Redesigning a minibinder for a SPOR domain-containing protein

The target was a SPOR domain-containing protein from Archangiaceae.

Target sequence: MSNRAALLLCVLLSFGCNAPGPGNEQEQSALTRQFIRVTKEVPAFGGVTREDGAWVVSLLDPEQRESAEARLRDIFEEDAAHISVRVRAPRGSASEQMKEAARDVLGVPGVGTLDFDETTGYLRVGLVEVETLESAQARLDTLGIPRDQVLFQAEAPIVAR

Starting minibinder sequence: SPNVDVTVEIDRDGNRVTVILVVKTDKGRTYYFFRYEDEGEDDDEERERRRLRLRFPVDDEDLARFIQEKLRDQGYNVTVTPRPDGRFEIEVQ

Modelled complex:
């Protein structure tokens, strides 16, 4: 799992000086496909973050924790032991100034969507490859976006012609 | 229609096209970002220079149909196709 997924990511990143290609080349890593399943199957899924080299899955409903952990074990099997679960409360909405600044994250390779979720107050960033999460996070850091306002999610490839 | 609003921001720089599709619902606002090279016919001056060629998934069929309706109202050709993963693929031309 890990070495081949990391190699594919490195190869894709190494080709970054070519013109931005169309978004139609869609061999997503196995890890990204697992996190797409997380988005669809984990109840109360809020997002994923990376903290101290570990994956953290956030839930927006504490009552779903046990069920969510069961789904994570099904998806990741033995690797689920390396995924932490956190429960997060809704936040106040980001300011319009913060929302405008956050649009710049769309320029980071691998980011396909940005969602201002007014029901929870979080800024959600959709990733075509979850391995690019740290690059998107670094960009949001430079834009002054607090890390605790951001949740990431994996998404199916977005294709443009 | 329910409370769904869709707007399109298009920027063309030579052959490079950048599109931000903004979908607003009661639950929030989503930006879809697309960047591609438009290799279309440069000599097609009588036709629209604002061709939009996008393909992206959404989770909810009702939302996909509302997005389709709103984009069709703006003159785009839009199809919605179920995907094997249970999402709905929106294709805009």
């Amino acid at each position: 799992m890990s070495n081949r997924a990391a190699l594919l990511l490195c190869v894709l990143l190494s080709f970054g000086c070519n013109a931005p290609g169309p978004g139609n080349e869609q061999e997503q890593s196995a890890l990204t496909r697992q996190f797409i399943r997380v988005t669809k199957e984990v109840p109360a899924f809020g997002g994923v973050t990376r903290e101290d080299g570990a994956w953290v899955v956030s839930l927006l409903d504490p009552e779903q924790r046990e069920s969510a952990e069961a789904r994570l074990r099904d998806i990741f099997e033995e690797d689920a032991a390396h995924i932490s679960v956190r429960v997060r409360a809704p936040r106040g909405s980001a300011s319009e100034q913060m929302k405008e600044a956050a649009r710049d994250v769309l320029g980071v390779p691998g980011v396909g969507t940005l969602d201002f979720d007014e029901t929870t107050g979080y800024l959600r960033v959709g990733l075509v490859e979850v391995e690019t999460l740290e690059s998107a996070q670094a960009r949001l850091d430079t834009l002054g976006i607090p890390r605790d306002q951001v949740l990431f999610q994996a998404e199916a490839p977005i294709v443009a012609r | 229609s329910p409370n769904v609003d869709v707007t399109v921001e298009i920027d063309r720089d030579g052959n490079r096209v950048t599109v931000i599709l903004v979908v607003k619902t009661d639950k929030g606002r989503t930006y879809y970002f697309f960047r591609y090279e438009d290799e279309g016919e440069d000599d097609d001056e009588e036709r629209e220079r604002r061709r939009l060629r996008l393909r992206f998934p959404v989770d909810d069929e009702d939302l996909a149909r509302f997005i389709q309706e709103k984009l069709r109202d703006q003159g785009y050709n839009v199809t919605v196709t179920p995907r094997p993963d249970g999402r709905f693929e929106i294709e805009v031309q």

All structures and binding changes here were computed rather than measured, and reflect how a predictive model rated each variant's interface.

The first step, Glu9Met + Lys27Leu + Phe56Tyr in the binder, ranked worse than the starting design, which remained the reference, meaning the best design so far. Two charged side chains, in the first strand and a loop, became hydrophobic, and a ring in the fourth strand gained a hydroxyl. Neither design could be placed reliably on the target, so no contact explained the decline.

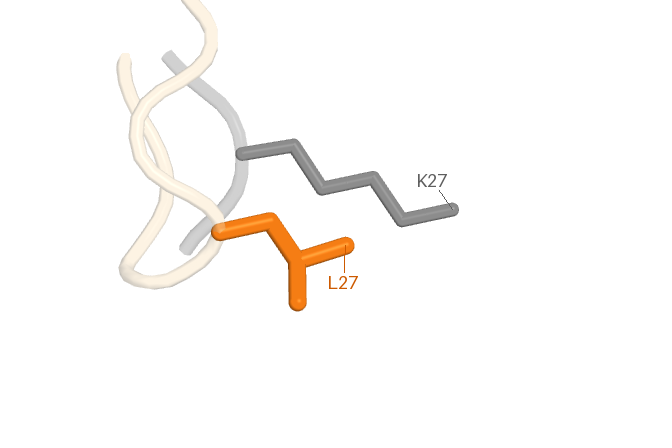
Lys27Leu, with the old binder laid onto the new pose, the old side chain gray and the new one orange; target residues, blue in the close-ups, are too distant to appear here. Dashes in these pictures mark polar contacts in a single prediction; the text counts only contacts that most of the models share.

Predicted binding was reduced by Arg29Asn + Asp85Glu + Arg87Leu. These swaps removed positive charges from the binder's third and sixth strands and lengthened an acidic loop residue. The binder's position on the target stayed uncertain.

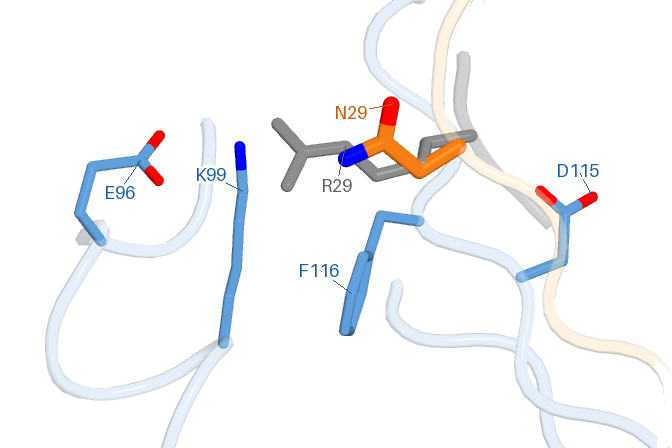
Arg29Asn, with target Glu96, Lys99, Asp115 and Phe116.

Arg55Gln + Asp85Glu also ranked below the reference. The same loop swap was now paired with a neutral amide in place of a fourth-strand arginine, and again there were no dependable contacts to interpret.

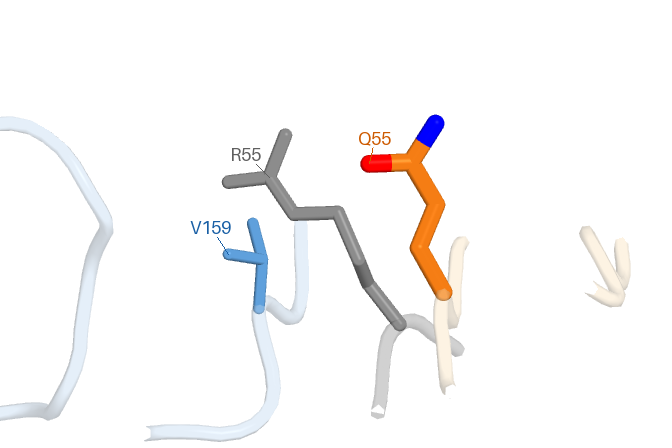
Arg55Gln beside target Val159.

With Arg16Glu + Arg55Pro, computed binding went down. One swap reversed a charge in the binder's second strand, and the other put proline, which lacks the backbone NH used in sheet pairing, into the fourth. Without a settled binding mode, the cause remained open.

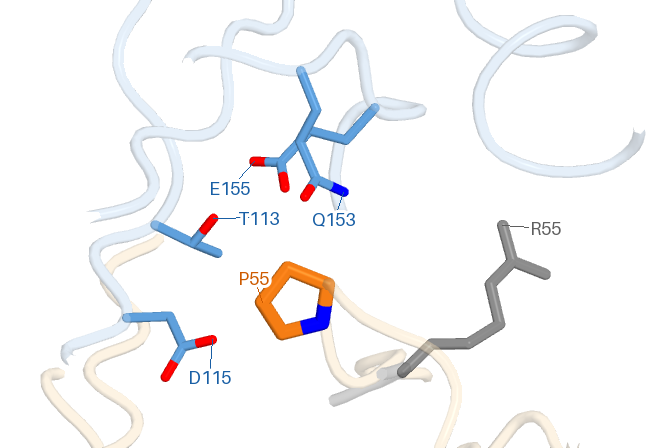
Arg55Pro, with the old binder laid onto the new pose, near target Thr113, Asp115, Gln153 and Glu155.

The single swap Arg35Glu greatly improved predicted binding and was carried forward. The binder now took up a defined position, with its third strand running along the target strand that begins at Gly112. Binder Glu35 itself only grazed target Ala160, too little to explain the gain. One inference was that a long, positive side chain here had disfavored this arrangement.

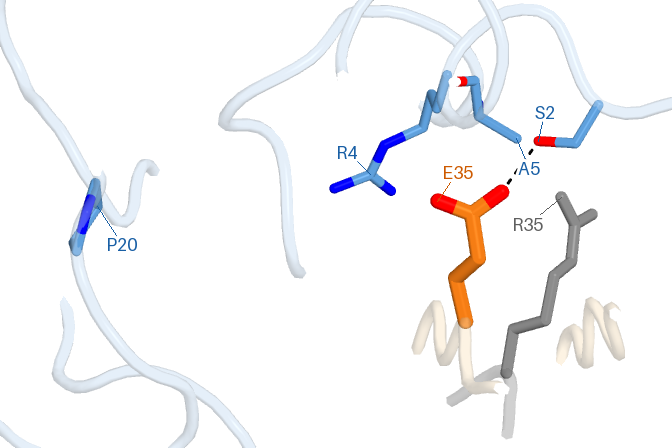
Arg35Glu, with target Ser2, Arg4, Ala5 and Pro20.

Against this new reference, Asp11Ile + Thr30Leu ranked far worse. Binder Asp11 had made no lasting contact with the target, but Thr30 had rested against target Asp115 and hydrogen-bonded to it. After the swaps, the binder's placement became uncertain again. Leucine has no hydroxyl to offer an aspartate, which made position 30 the likelier cause, although it was not tested alone.

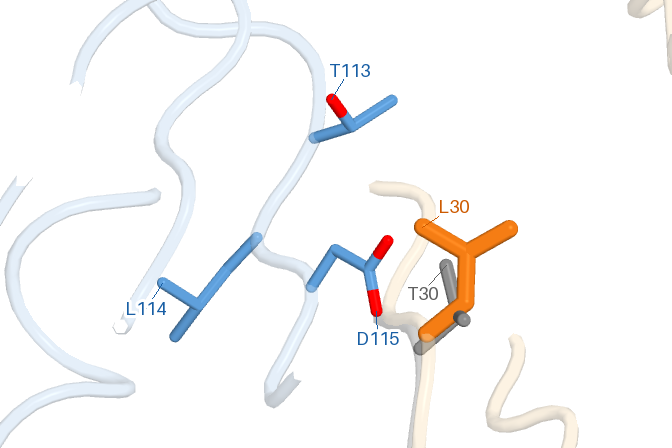
Thr30Leu, with target Thr113, Leu114 and Asp115.

Arg16Leu + Gly28Asp + Leu54Gln was predicted to weaken binding sharply, and the defined pose was lost. In the reference, binder Gly28 brushed target Phe116 and Glu118, binder Leu54 lightly met target Val159 and Ala160, and binder Arg16 had no regular partner. An aspartate at position 28 may have brought unwelcome bulk and charge to an acidic stretch of the target, while glutamine may have suited the nonpolar neighbors of position 54 poorly.

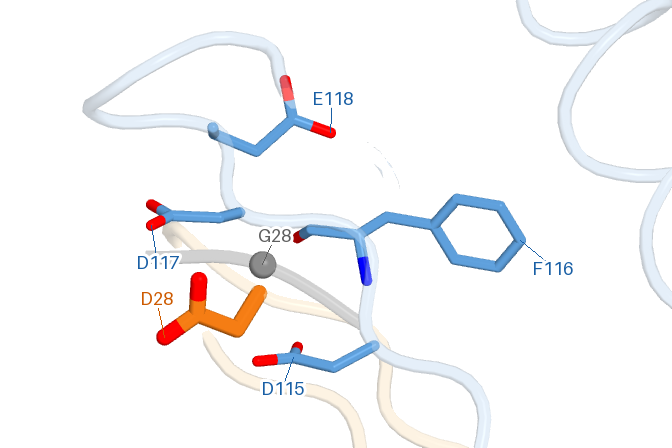
Gly28Asp, with target Asp115, Phe116, Asp117 and Glu118.

Computed binding fell steeply with Phe56Leu. The binder's phenylalanine had only skimmed target Ile158, whereas leucine settled against it and the pose shifted. Closer contact at one residue therefore did not mean a better interface. The aromatic ring may have helped hold the fourth strand in a favorable position.

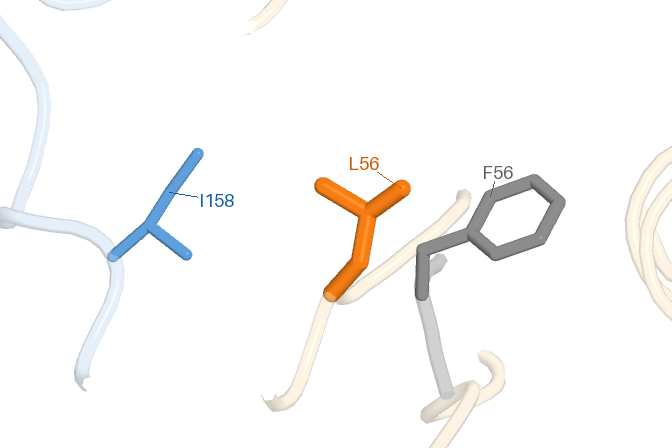
Phe56Leu beside target Ile158.

Val22Ile + Phe33Tyr + Phe66Gly ranked better, and all three swaps entered the reference. Binder Tyr33 did what phenylalanine had done, lying against target Leu106 and sharing a backbone hydrogen bond with target Gly112. Positions 22 and 66 made no sustained target contact before or after. The pose shifted, so that binder Arg55 replaced Arg53 as the like charge near target Arg161. These contacts did not explain the improvement or single out any swap.

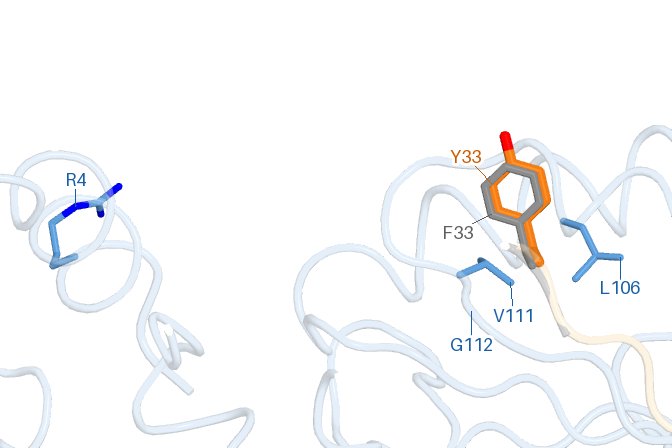
Phe33Tyr, with target Arg4, Leu106, Val111 and Gly112.

The next step, Glu9Gln + Lys27Asn + Tyr33Leu, reduced predicted binding. The salt bridge from binder Glu9 to target Arg103 became a hydrogen bond from a neutral amide. Binder Asn27 kept the backbone bond to target Glu118 and added contact with Thr119, while binder Leu33 still engaged target Leu106 and Gly112. Binder Arg87 also came near target Lys40, another positive residue. Since packing and backbone pairing survived, poorer charge matching was a plausible cause, though the loss of the aromatic ring could also have mattered.

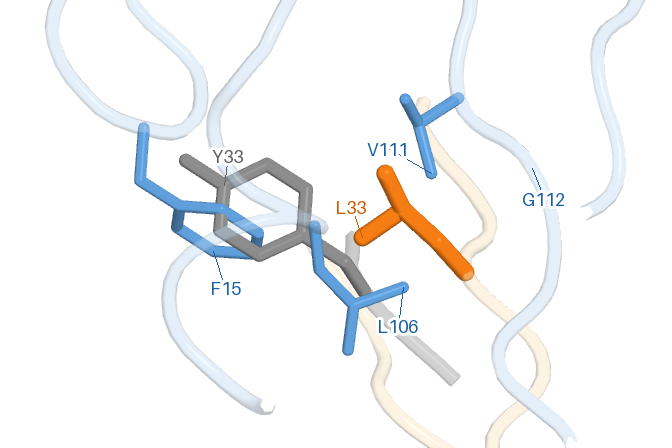
Tyr33Leu, with target Phe15, Leu106, Val111 and Gly112.

Ile20Phe + Thr30Ile + Arg55Tyr ranked far below the reference. Some changes looked helpful: binder Phe20 reached target Arg103 as well as Leu106, and binder Tyr55 exchanged a like-charge encounter with target Arg161 for packing and a backbone bond with Val159. Binder Ile30, however, sat against target Asp115 without threonine's hydrogen bond. Isoleucine is branched like threonine, so the result hinted that the hydroxyl mattered, as covering a carboxylate without giving it a polar partner is costly.

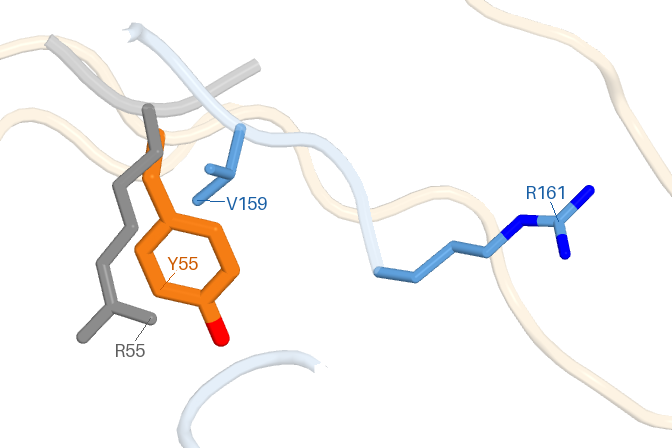
Arg55Tyr, with the old binder laid onto the new pose, near target Val159 and Arg161.

With Asp38Ser + Arg53Glu + Pro57Glu, computed binding went up, and this variant became the reference. Binder Glu53 lay against target Arg161, where the arginine had made no consistent contact, and binder Arg55 no longer held its charge close to that residue. Positions 38 and 57 had no stable target partners in either design. Reduced repulsion around target Arg161 was a reasonable explanation, although Glu53 formed no salt bridge.

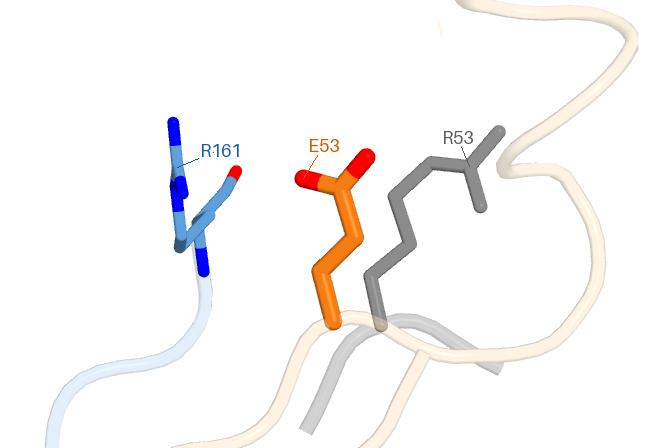
Arg53Glu beside target Arg161.

Glu35Lys + Arg47Glu + Arg55Val produced a large drop in predicted binding. Binder Arg55 had shared a backbone hydrogen bond with target Val159, whereas valine made only glancing contact with Ile158 and Val159. Binder Ile20 lost its packing against target Leu106, though binder Leu54 gained some against target Ala160. Neither position 35 nor 47 held a target contact. The lost backbone bond and the return of a positive charge to position 35 were both possible causes.

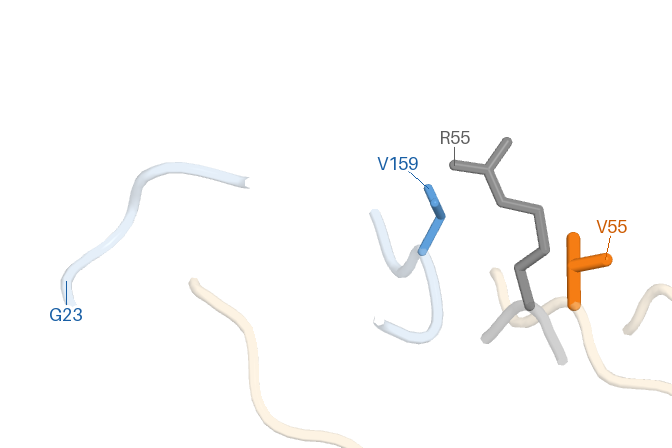
Arg55Val, with target Gly23 and Val159.

Glu48Ile + Glu53Trp was predicted to strengthen binding, and both swaps were kept. Where binder Glu53 had met only target Arg161, tryptophan spread across Val159, Ala160 and Arg161 and formed a backbone hydrogen bond with the last. Binder Tyr36 and Leu54 gained packing against target Arg161 and Ala160, respectively, while binder Ile20 loosened from target Leu106. The broad indole probably suited these small nonpolar side chains and the arginine's long stem. Position 48, in a binder helix, stayed out of the interface, but an indirect contribution could not be excluded.

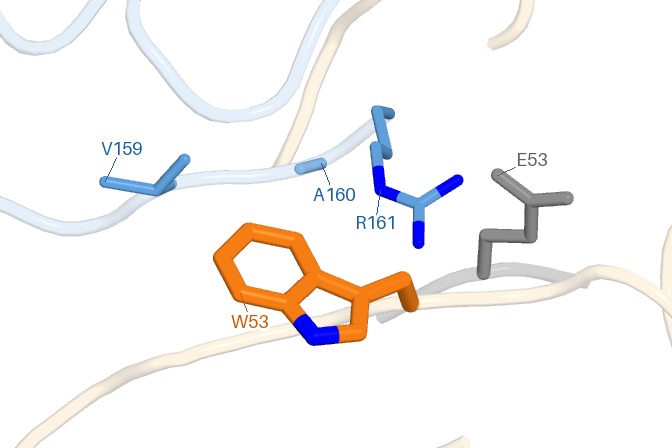
Glu53Trp, with target Val159, Ala160 and Arg161.

Glu35Lys + Phe56Glu ranked far worse. The light contacts of binder Glu35 with target Ala160 and binder Phe56 with target Ile158 gave way to a different pose. Lys35 hydrogen-bonded to the target backbone at Leu106, Val108 and Val111, and Glu56 lay against target Leu7 and Leu9. These new contacts apparently did not make up for leaving the earlier arrangement. Either swap could have been responsible, since each position had proved sensitive when changed alone.

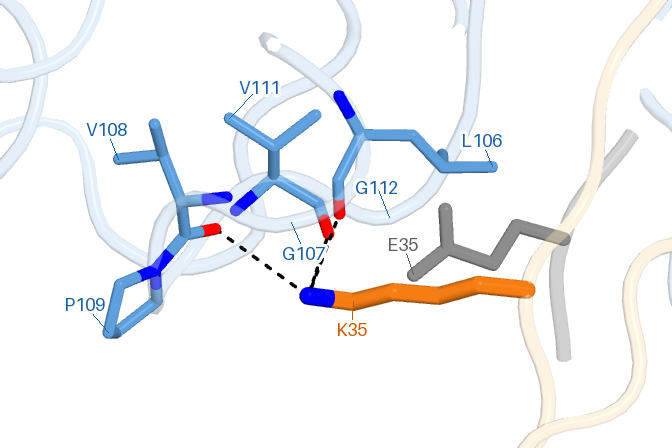
Glu35Lys, with the old binder laid onto the new pose, near target Leu106, Gly107, Val108, Pro109, Val111 and Gly112.

Computed binding went down with Arg47Glu + Trp53Pro + Arg83Leu. Binder Pro53 retained contact only with target Ala160, losing the wider coverage and the backbone bond to Arg161. The packing gained by binder Tyr36 and Leu54 disappeared too. Positions 47 and 83 did not engage the target, so replacing tryptophan with a small residue ill suited to strand pairing was the likeliest cause.

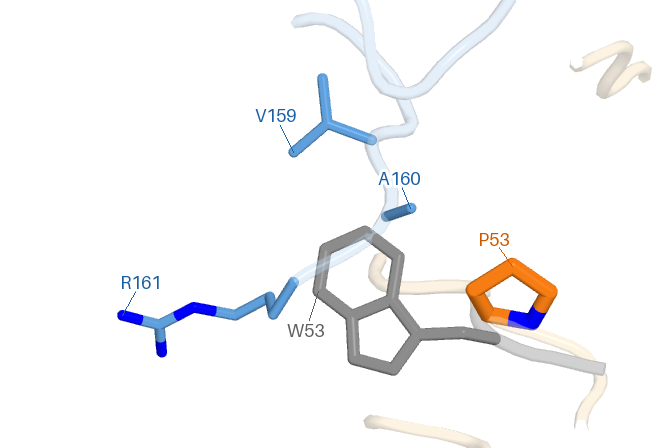
Trp53Pro, with target Val159, Ala160 and Arg161.

Ser38Asp left predicted binding essentially unchanged, and the reference kept its serine. Neither residue in this binder loop made a persistent target contact. Because the swap restored the original residue, it suggested that Asp38Ser had contributed little to the earlier gain.

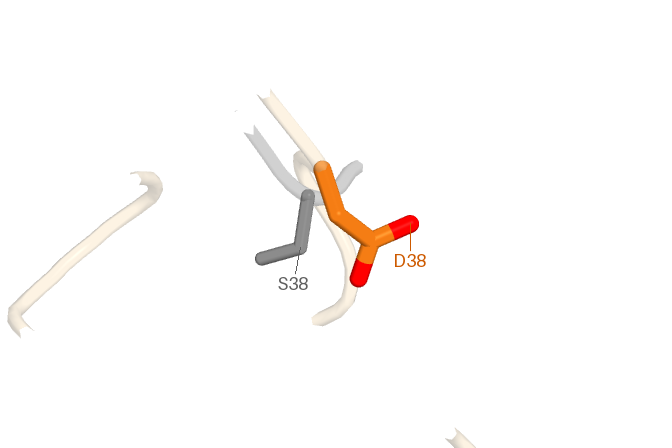
Ser38Asp, with no target residue near enough to be drawn.

Predicted binding was greatly reduced by Ile20Tyr + Thr30Ile + Tyr36His. Binder Tyr20 pressed more closely against target Leu106, and binder His36 gained a hydrogen bond to the backbone of target Arg161 while giving up tyrosine's contact with Ala160. Binder Ile30 again touched target Asp115 without hydrogen-bonding to it. Every variant that removed the Thr30 hydroxyl had thus ranked far worse, a consistent pattern even though other swaps always came with it.

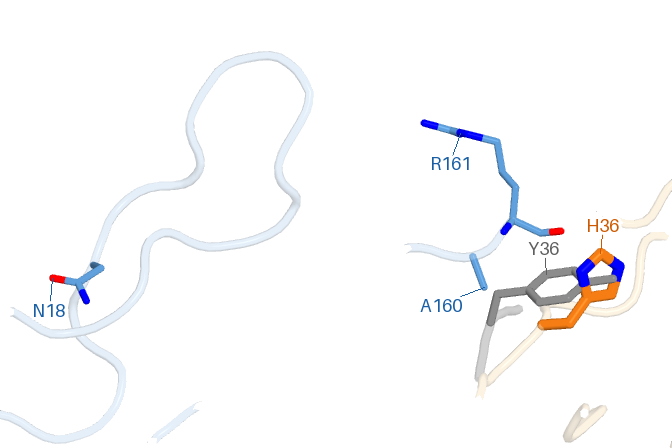
Tyr36His, with target Asn18, Ala160 and Arg161.

The best design overall was the reference established by Glu48Ile + Glu53Trp. It carried Val22Ile + Phe33Tyr + Arg35Glu + Asp38Ser + Glu48Ile + Arg53Trp + Pro57Glu + Phe66Gly, ranked far better than the start, and had a confidently predicted interface.

Final minibinder sequence: SPNVDVTVEIDRDGNRVTVILIVKTDKGRTYYYFEYESEGEDDDEERIRRRLWLRFEVDDEDLARGIQEKLRDQGYNVTVTPRPDGRFEIEVQ

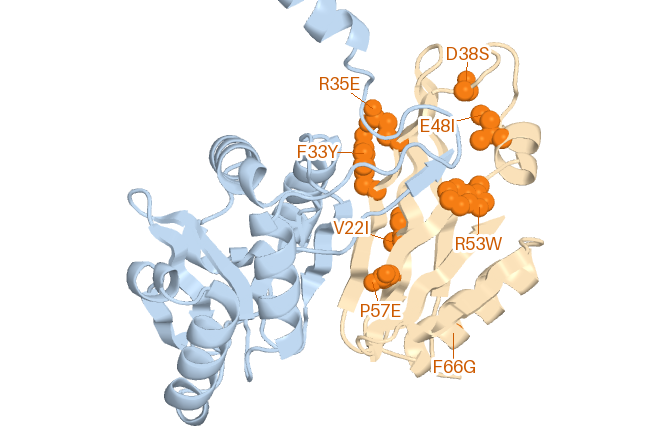
The whole final complex, with the target pale blue, the binder pale orange and the side chains that differ from the start as orange spheres.

The predictions favored a binder that paired its backbone with two target strands. Along the first, binder Lys27, Arg29, Tyr31 and Tyr33 hydrogen-bonded to target Glu118, Phe116, Leu114 and Gly112, respectively, with the first pair lying in adjoining loops. The preferred side chains matched their neighbors: aromatic rings at binder positions 31 and 33 over target Leu106, a small hydrogen-bonding residue at 30 for target Asp115, an acid at 9 for target Arg103, and a base at 29 for target Glu96. Some of these, including Tyr31, were supported only by the modelled contacts.

At the target's C-terminal strand, the predictions favored a large aromatic residue at binder position 53, with Phe34, Tyr36 and Leu54 helping to cover target Ile158 through Arg161. Binder Trp53 and Arg55 supplied the backbone pairing, and Arg55 also formed a salt bridge with target Glu25. Glutamate at binder position 35 and phenylalanine at 56 were preferred despite their slight contacts. The changes to avoid, with less certainty where swaps came in groups, were a positive charge at 35, a hydrophobic replacement for Thr30, aspartate at 28, loss of the acid at 9, proline at 53, and leucine or glutamate at 56.